# Designing a minibinder for an AMP-binding enzyme C-terminal domain

The target is an AMP-binding enzyme C-terminal domain-containing protein from Bilateria.

Target sequence: MFPDRKKDLVKLQFGEYVSLGKVESELKACPLVDNICVYADPTKDNCVAIVSPVQQNLEELASSLGKTDLRLEKLCLDDDISKAVLKMLINVGKKARLEKFEFPSRVHLTSERWTPESDLVTAAFKLKRKIIQNRYQEDINRMYS

Starting binder: DEDSDEEIKEKLKRELIKLLRRLKSSKSGGGNGSSALKQLKLLLQFLMAFADDDPEEVEAIMNIIMRALQ

In silico complex, binder last:
Amino acid sequence: MFPDRKKDLVKLQFGEYVSLGKVESELKACPLVDNICVYADPTKDNCVAIVSPVQQNLEELASSLGKTDLRLEKLCLDDDISKAVLKMLINVGKKARLEKFEFPSRVHLTSERWTPESDLVTAAFKLKRKIIQNRYQEDINRMYS
Amino acid sequence: DEDSDEEIKEKLKRELIKLLRRLKSSKSGGGNGSSALKQLKLLLQFLMAFADDDPEEVEAIMNIIMRALQ
Repeated sequence: MFPDRKKDLVKLQFGEYVSLGKVESELKACPLVDNICVYADPTKDNCVAIVSPVQQNLEELASSLGKTDLRLEKLCLDDDISKAVLKMLINVGKKARLEKFEFPSRVHLTSERWTPESDLVTAAFKLKRKIIQNRYQEDINRMYS
Repeated sequence: DEDSDEEIKEKLKRELIKLLRRLKSSKSGGGNGSSALKQLKLLLQFLMAFADDDPEEVEAIMNIIMRALQ
């Protein structure tokens, strides 16, 4: 069986296909990622990512950057933190041999946990893509602006 | 941007030096913190991500480690 779901394939502006599930699976190896949802707009030449981070590891990164005593919500809004997360995602993607167009060009960090109670994942912790996309649409728009 | 990246890299290198000093002191005192080792692994992953396969940056990181362990 090829990719799990054809709905997880998005054809980008110049004809390259992104398998969202493949990219998410590879990038989940990043120690800062608890959950990740990759979004690809077919009218663009890149994709973006929404990340629910591992709080303890994000706090360790923040401490290393001299950003102590910030709540998770504030850390998710910090530009240096977001840049560091993106750099780590790219590093993980290079090790996984992702193509250039499969790397997220931007990342949005959310302090919201993705659980069955939040309705962002199923009881088996599979992403509910449409619901996640709707929940974070303004952030997706910002990442592409 | 490029200036921001250099500032981040310098902060991470300084934190690496501090952490390695703590680990050396803990080993000399007979203690070994598994938390400190987890912090070291994570910090090195941050540093390697910002090094972006630049051999001069990788060499700088290795020199810090070697000097701290002497």

All structures and binding changes here are computed predictions, not experimental observations.

## Design 1: Leu12Ile

Problem: Leu12, in the binder's first helix, rests against target Leu65. Could Leu12Ile boost predicted affinity?

Solution: No, it likely reduces binding. The variant has no reliable pose. Isoleucine branches next to the backbone, which may suit this helical position less well.

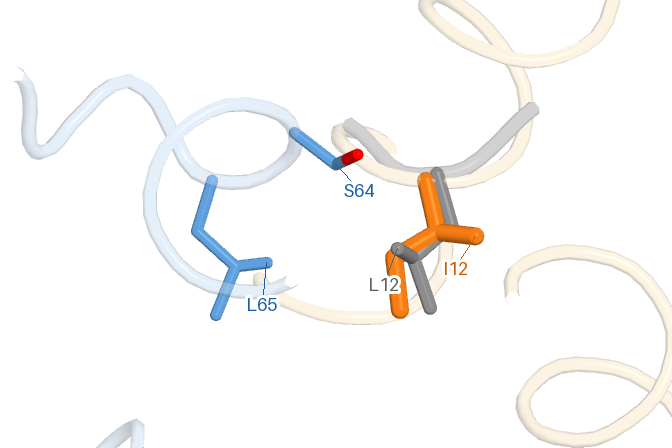
Leu12Ile near target Ser64 and Leu65, with the old side chain gray, the new one orange and target residues blue. Throughout, dashed lines are the polar contacts of just the one model drawn; the description keeps to bonds found in a majority of the models.

## Design 2: Lys11Ile

Problem: Binder Lys11 also touches target Leu65. Is predicted binding up, down or flat after Lys11Ile?

Solution: Down, and the binder's placement is uncertain. A hydrophobic partner for leucine seems reasonable, but isoleucine's branched shape may be awkward here too.

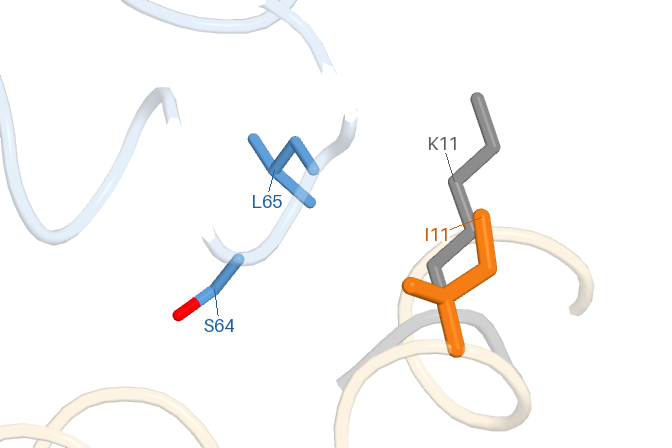
Lys11Ile near target Ser64 and Leu65.

## Design 3: Phe50Trp

Problem: Phe50, in the binder's second helix, lies against target Ala84 and Lys87. Is the Phe50Trp variant predicted to bind more tightly than the running best?

Solution: No, less tightly. No dependable pose emerges; the double ring may be too large for this spot.

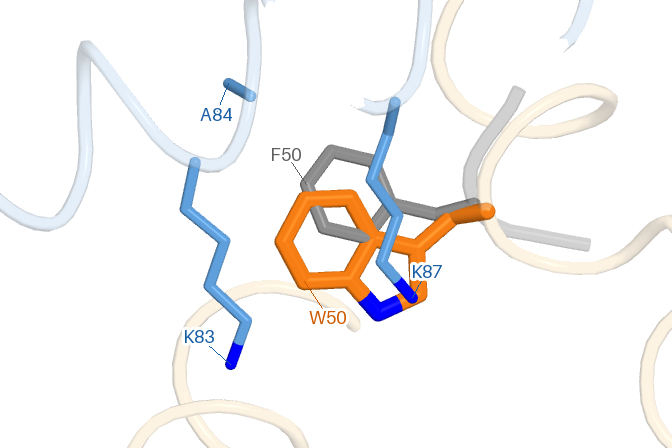
Phe50Trp near target Lys83, Ala84 and Lys87.

## Design 4: Ala49Gln

Problem: Binder Ala49, in the second helix, meets target Lys87, Met88 and Asn91. What is the predicted binding outcome of Ala49Gln?

Solution: A large reduction, with no trustworthy pose. Alanine probably lets the binder and target helices approach more closely than glutamine can.

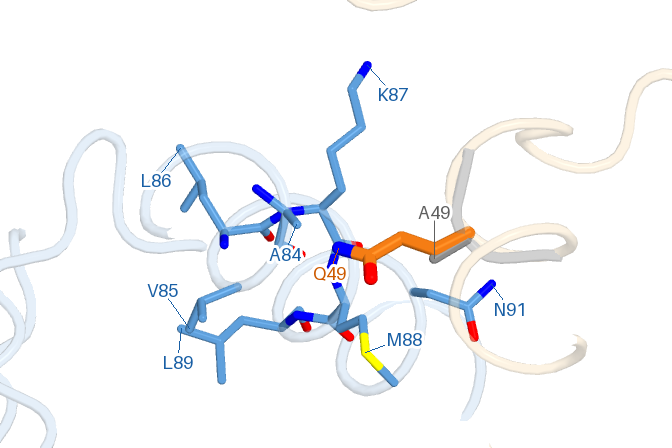
Ala49Gln laid onto the earlier design's pose, near target Ala84, Lys87, Met88 and Asn91.

## Design 5: Leu42Tyr

Problem: Leu42, in the binder's second helix, contacts target Pro31, Asn57 and Glu60. Could Leu42Tyr strengthen modelled binding?

Solution: No, it likely weakens binding greatly. The model cannot place this variant with confidence, but a rigid aromatic ring may fit poorly where leucine sits.

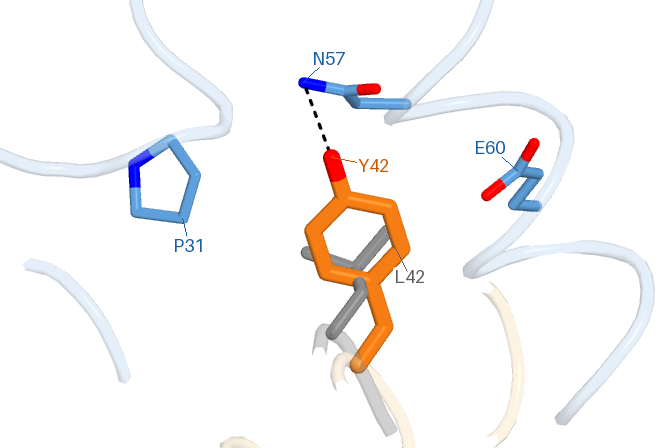
Leu42Tyr near target Pro31, Asn57 and Glu60.

## Design 6: Ala49Phe

Problem: Ala49Phe replaces the binder methyl group facing target Lys87, Met88 and Asn91. Does predicted binding go up, go down or stay flat?

Solution: Down, again without a settled pose. Polar and hydrophobic replacements both lose ground, suggesting that size is the obstacle.

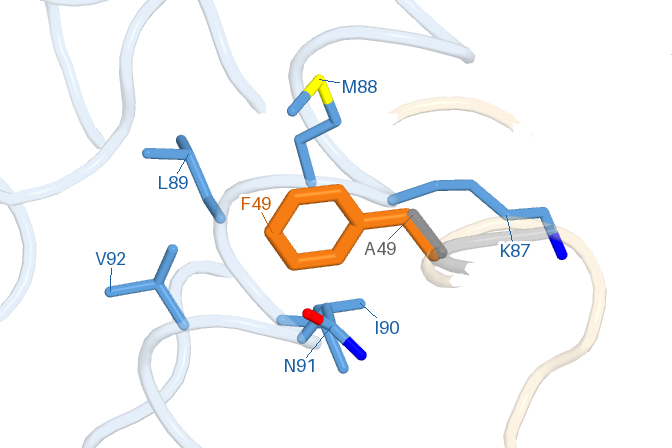
Ala49Phe laid onto the earlier design's pose, near target Lys87, Met88, Asn91 and Val92.

## Design 7: Glu15Arg

Problem: Glu15, in the binder's first helix, touches target Ser64. Is the Glu15Arg variant expected to bind more tightly than the running best?

Solution: Yes, more tightly, and it becomes the running best. Arg15 keeps the Ser64 contact. A positive charge plausibly suits nearby target Glu60 better than a negative one.

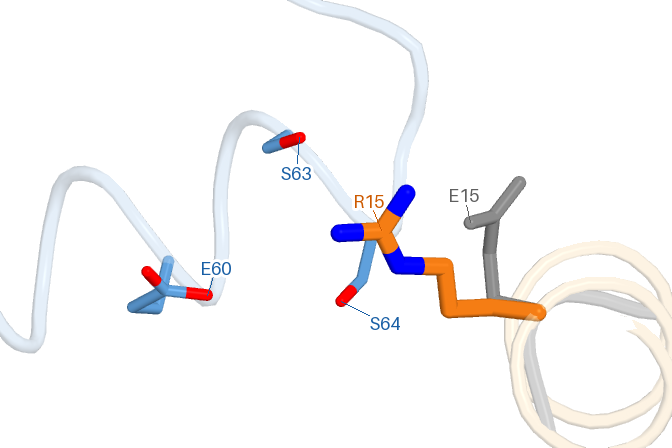
Glu15Arg near target Glu60, Ser63 and Ser64.

## Design 8: Phe46Leu

Problem: Phe46, in the binder's second helix, sits on a hydrophobic patch of target Leu32, Leu61 and Met88. What does Phe46Leu do to predicted binding?

Solution: It brings a large improvement and is carried forward. Leu46 keeps Leu61 and Met88, while binder Leu42 takes over Leu32 and binder Ile8 loses target Leu65. The smaller side chain may let the helix settle more comfortably.

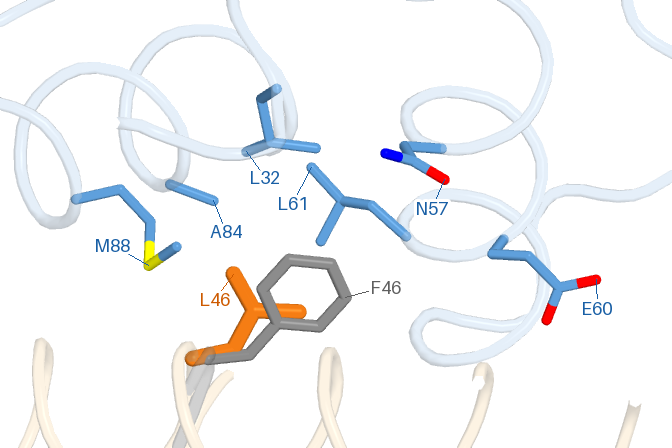
Phe46Leu near target Leu32, Leu61 and Met88.

## Design 9: Lys38Arg

Problem: Lys38, in the binder's second helix, has no lasting target contact. Could Lys38Arg raise predicted affinity?

Solution: No, binding likely stays level, and Lys38 remains. Arg38 touches target Gln56, hydrogen-bonds to Asn57 and forms a salt bridge with Glu60. Such polar contacts may barely repay the cost of displacing water.

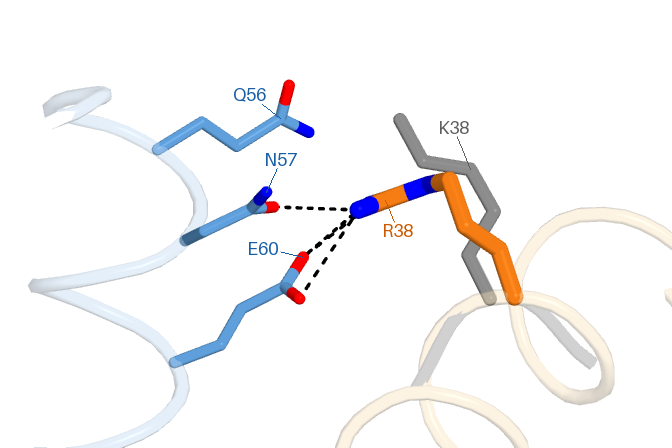
Lys38Arg near target Gln56, Asn57 and Glu60.

## Design 10: Asp3Leu and Gln39Ala

Problem: Asp3, in the binder's N-terminal loop, has no stable target contact; Gln39, in its second helix, touches target Glu60. Up, down or flat: predicted binding after Asp3Leu with Gln39Ala?

Solution: Up, and both join the running best. Leu3 rests on target Asp80, its backbone hydrogen-bonding to Asp80 and Lys83, while Ala39 retains Glu60. Binder Asp1 and Ser4 lose hydrogen bonds to Lys83, Ile8 moves from Asp80 to Lys83, and Glu2 approaches the like-charged target Asp79. Removing an acid near Asp80 may help, as may alanine's preference for helices, but neither substitution can be credited separately.

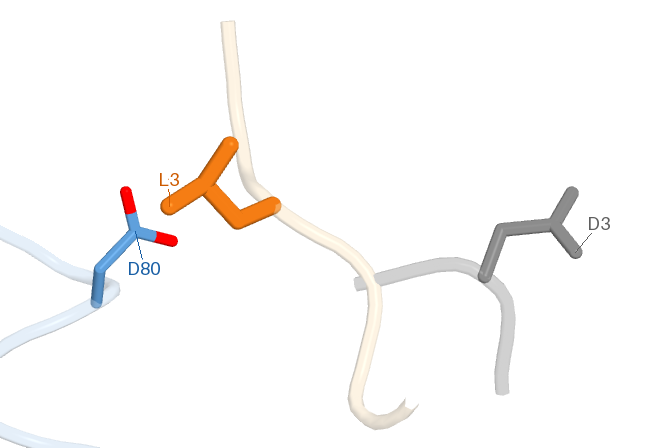
Asp3Leu near target Asp80, with the old binder laid onto the new pose.

## Design 11: Ile8Phe and Gly29Lys

Problem: Ile8, in the binder's first helix, contacts target Leu65 and Lys83; Gly29, in a binder loop, has no persistent contact. With Ile8Phe and Gly29Lys, is modelled binding tighter than for the running best?

Solution: No, much less tight. The pose shifts, and Phe8 meets target Asp80 and Lys83 but not Leu65. Binder Glu2 leaves target Asp79, Leu3 loses its backbone bond to Asp80, and Lys29 finds no steady partner. Either added bulk or lost loop flexibility could be responsible.

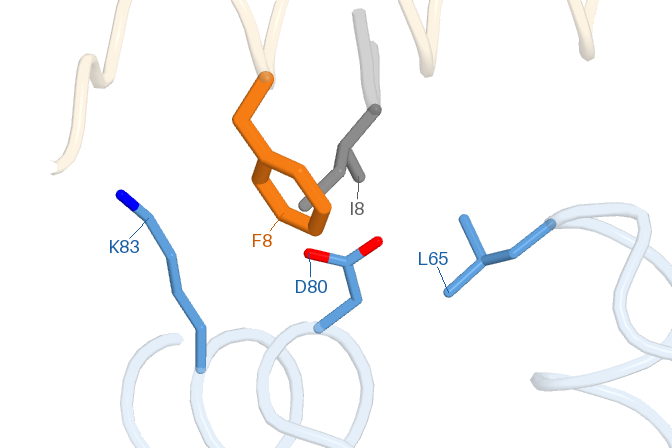
Ile8Phe near target Leu65, Asp80 and Lys83.

## Design 12: Arg15Leu

Problem: In the running best, binder Arg15 touches target Ser64 and forms a salt bridge with Glu60. What is the expected binding outcome of Arg15Leu?

Solution: A large reduction. Leu15 keeps Ser64 but cannot form the bridge. Binder Leu12, Ala39 and Leu42 lose target Leu65, Glu60 and Pro31 respectively, although binder Asp53 pairs with target Lys94. Arginine outperforms both glutamate and leucine, suggesting that its positive charge matters.

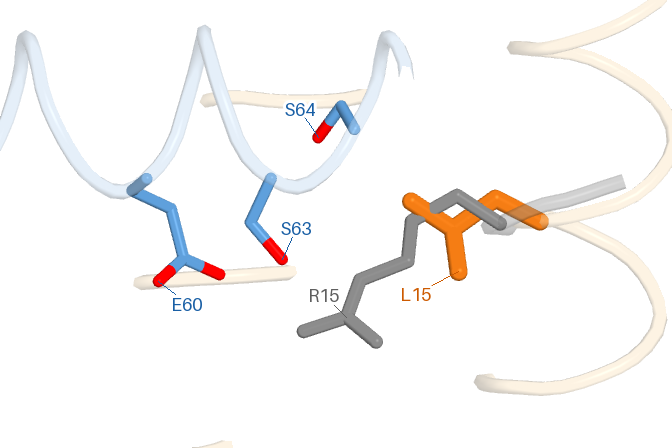
Arg15Leu near target Glu60, Ser63 and Ser64.

## Design 13: Lys38Arg

Problem: Binder Lys38 still lacks a steady target partner. Could Lys38Arg boost predicted affinity with Leu3 and Ala39 in place?

Solution: No, binding likely stays level. Arg38 now only grazes target Gln56 and Asn57, so its earlier contacts seem easily lost. The substitution is not kept.

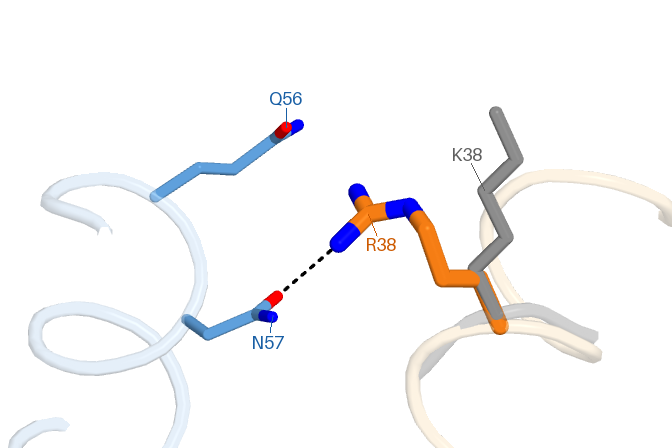
Lys38Arg near target Gln56 and Asn57.

## Design 14: Ala39Arg

Problem: Binder Ala39 lies against target Glu60. Is computed binding up, down or flat after Ala39Arg?

Solution: Flat, so Ala39 stays. Arg39 touches Glu60 without forming a salt bridge, while binder Arg15 gains contact and a hydrogen bond with target Ser63. Position 39 appears tolerant of size.

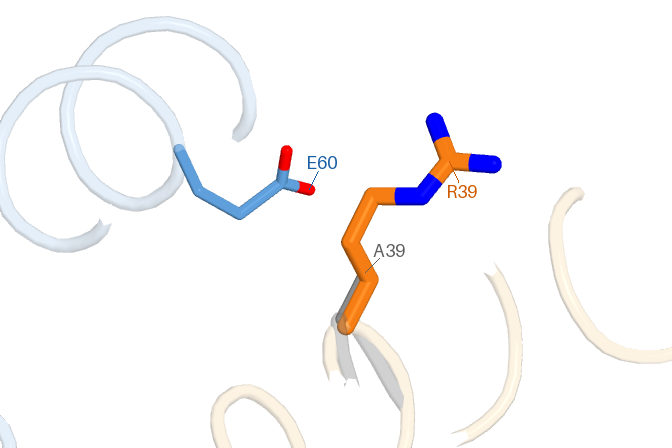
Ala39Arg near target Glu60.

## Design 15: Leu42Phe

Problem: Binder Leu42 now contacts target Pro31, Leu32, Asn57 and Glu60. Is the Leu42Phe variant predicted to bind more tightly than the running best?

Solution: No, less tightly. Phe42 keeps those partners and adds target Leu61. Binder Arg15 hydrogen-bonds to target Ser63, but Ala39 loses Glu60. As with tyrosine, the ring may fit poorly despite its reach.

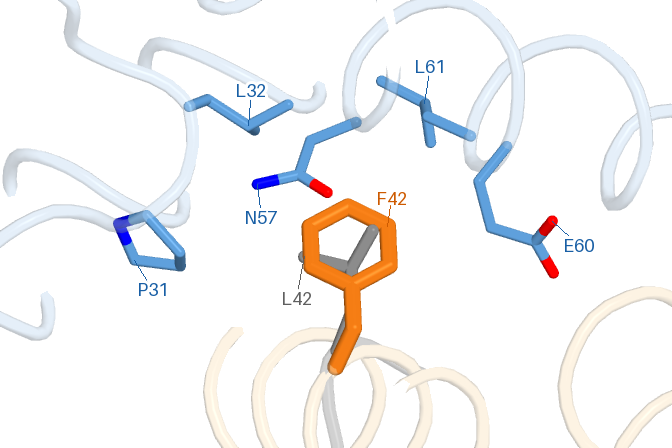
Leu42Phe near target Pro31, Leu32, Asn57, Glu60 and Leu61.

## Design 16: Lys11Ala

Problem: Binder Lys11 leans on target Leu65. How does Lys11Ala affect predicted binding?

Solution: No meaningful shift, and Lys11 remains. Ala11 still reaches Leu65, while binder Glu2 nears the like-charged target Asp80. Lysine's charge seems dispensable, so the earlier loss with isoleucine probably reflects shape or a weaker helix preference.

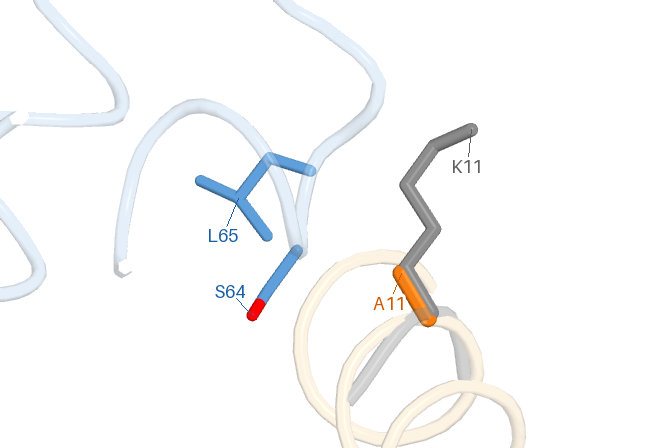
Lys11Ala near target Ser64 and Leu65.

## Design 17: Phe50Asn

Problem: Binder Phe50 covers target Ala84 and Lys87. Could Phe50Asn improve modelled affinity?

Solution: No, it likely reduces binding sharply. Asn50 only brushes Lys87, and binder Ile8 and Leu42 lose target Lys83 and Leu32 respectively. Together with the tryptophan result, this suggests a need for a hydrophobic group of about phenylalanine's size.

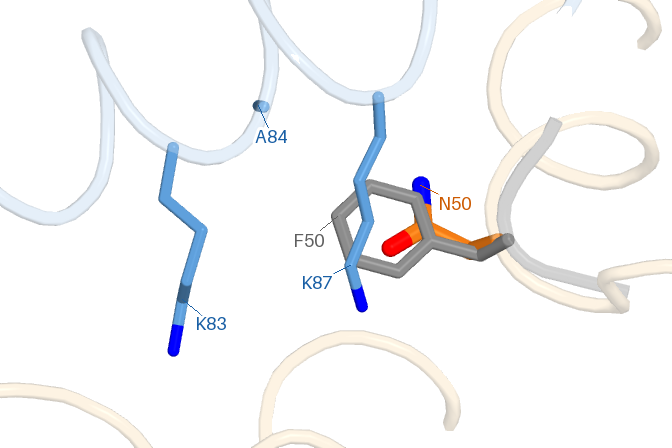
Phe50Asn near target Lys83, Ala84 and Lys87.

## Design 18: Ala49Ile

Problem: Binder Ala49 sits against target Lys87, Met88 and Asn91. Up, down or flat: predicted binding after Ala49Ile?

Solution: Far down. Ile49 touches target Pro31, Met88 and Val92 and makes a backbone hydrogen bond to Asn91, but loses Lys87. Contacts also rearrange elsewhere, with binder Ile8 leaving target Lys83. Every larger residue tried here fares worse, probably by disturbing how the helix sits.

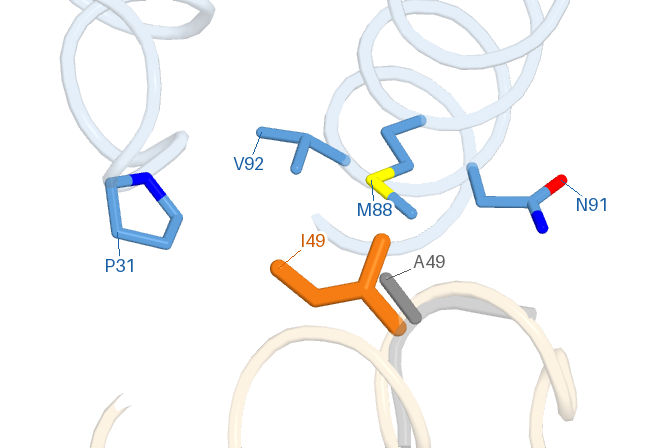
Ala49Ile near target Pro31, Met88, Asn91 and Val92, with the old binder laid onto the new pose.

## The overall best

Design 10 is the overall best, carrying Asp3Leu, Glu15Arg, Gln39Ala and Phe46Leu. Its modelled interface is confident, and it is predicted to bind far better than the start.

Final binder: DELSDEEIKEKLKRRLIKLLRRLKSSKSGGGNGSSALKALKLLLQLLMAFADDDPEEVEAIMNIIMRALQ

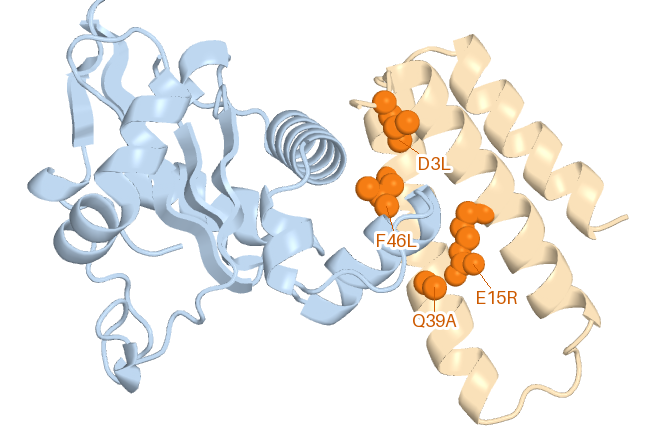
The final complex, with the target pale blue, the binder pale orange and side chains that differ from the start as orange spheres.

## What this target wants from a binder

The predictions favor closely fitted hydrophobic side chains on the binder's second helix: leucines at 42 and 46 over target Pro31, Leu32, Leu61 and Met88, alanine at 49 against Lys87, Met88 and Asn91, and phenylalanine at 50 over Ala84 and Lys87.

On the first helix, they favor Leu12 against target Leu65 and Arg15 beside target Glu60. Binder Ile8 and the Leu3 and Ala39 pair are worth keeping, though their separate contributions are unresolved. Salt bridges from binder Asp5 to target Lys83 and Lys87, and from binder Asp52 to target Lys94, persist but are untested.

Binder position 11 tolerates alanine, and 38 and 39 tolerate arginine, without predicted gain. The predictions disfavor aromatic rings at 42 and 46, larger residues at 49, tryptophan or asparagine at 50, isoleucine at 11 or 12, and giving up the positive charge at 15.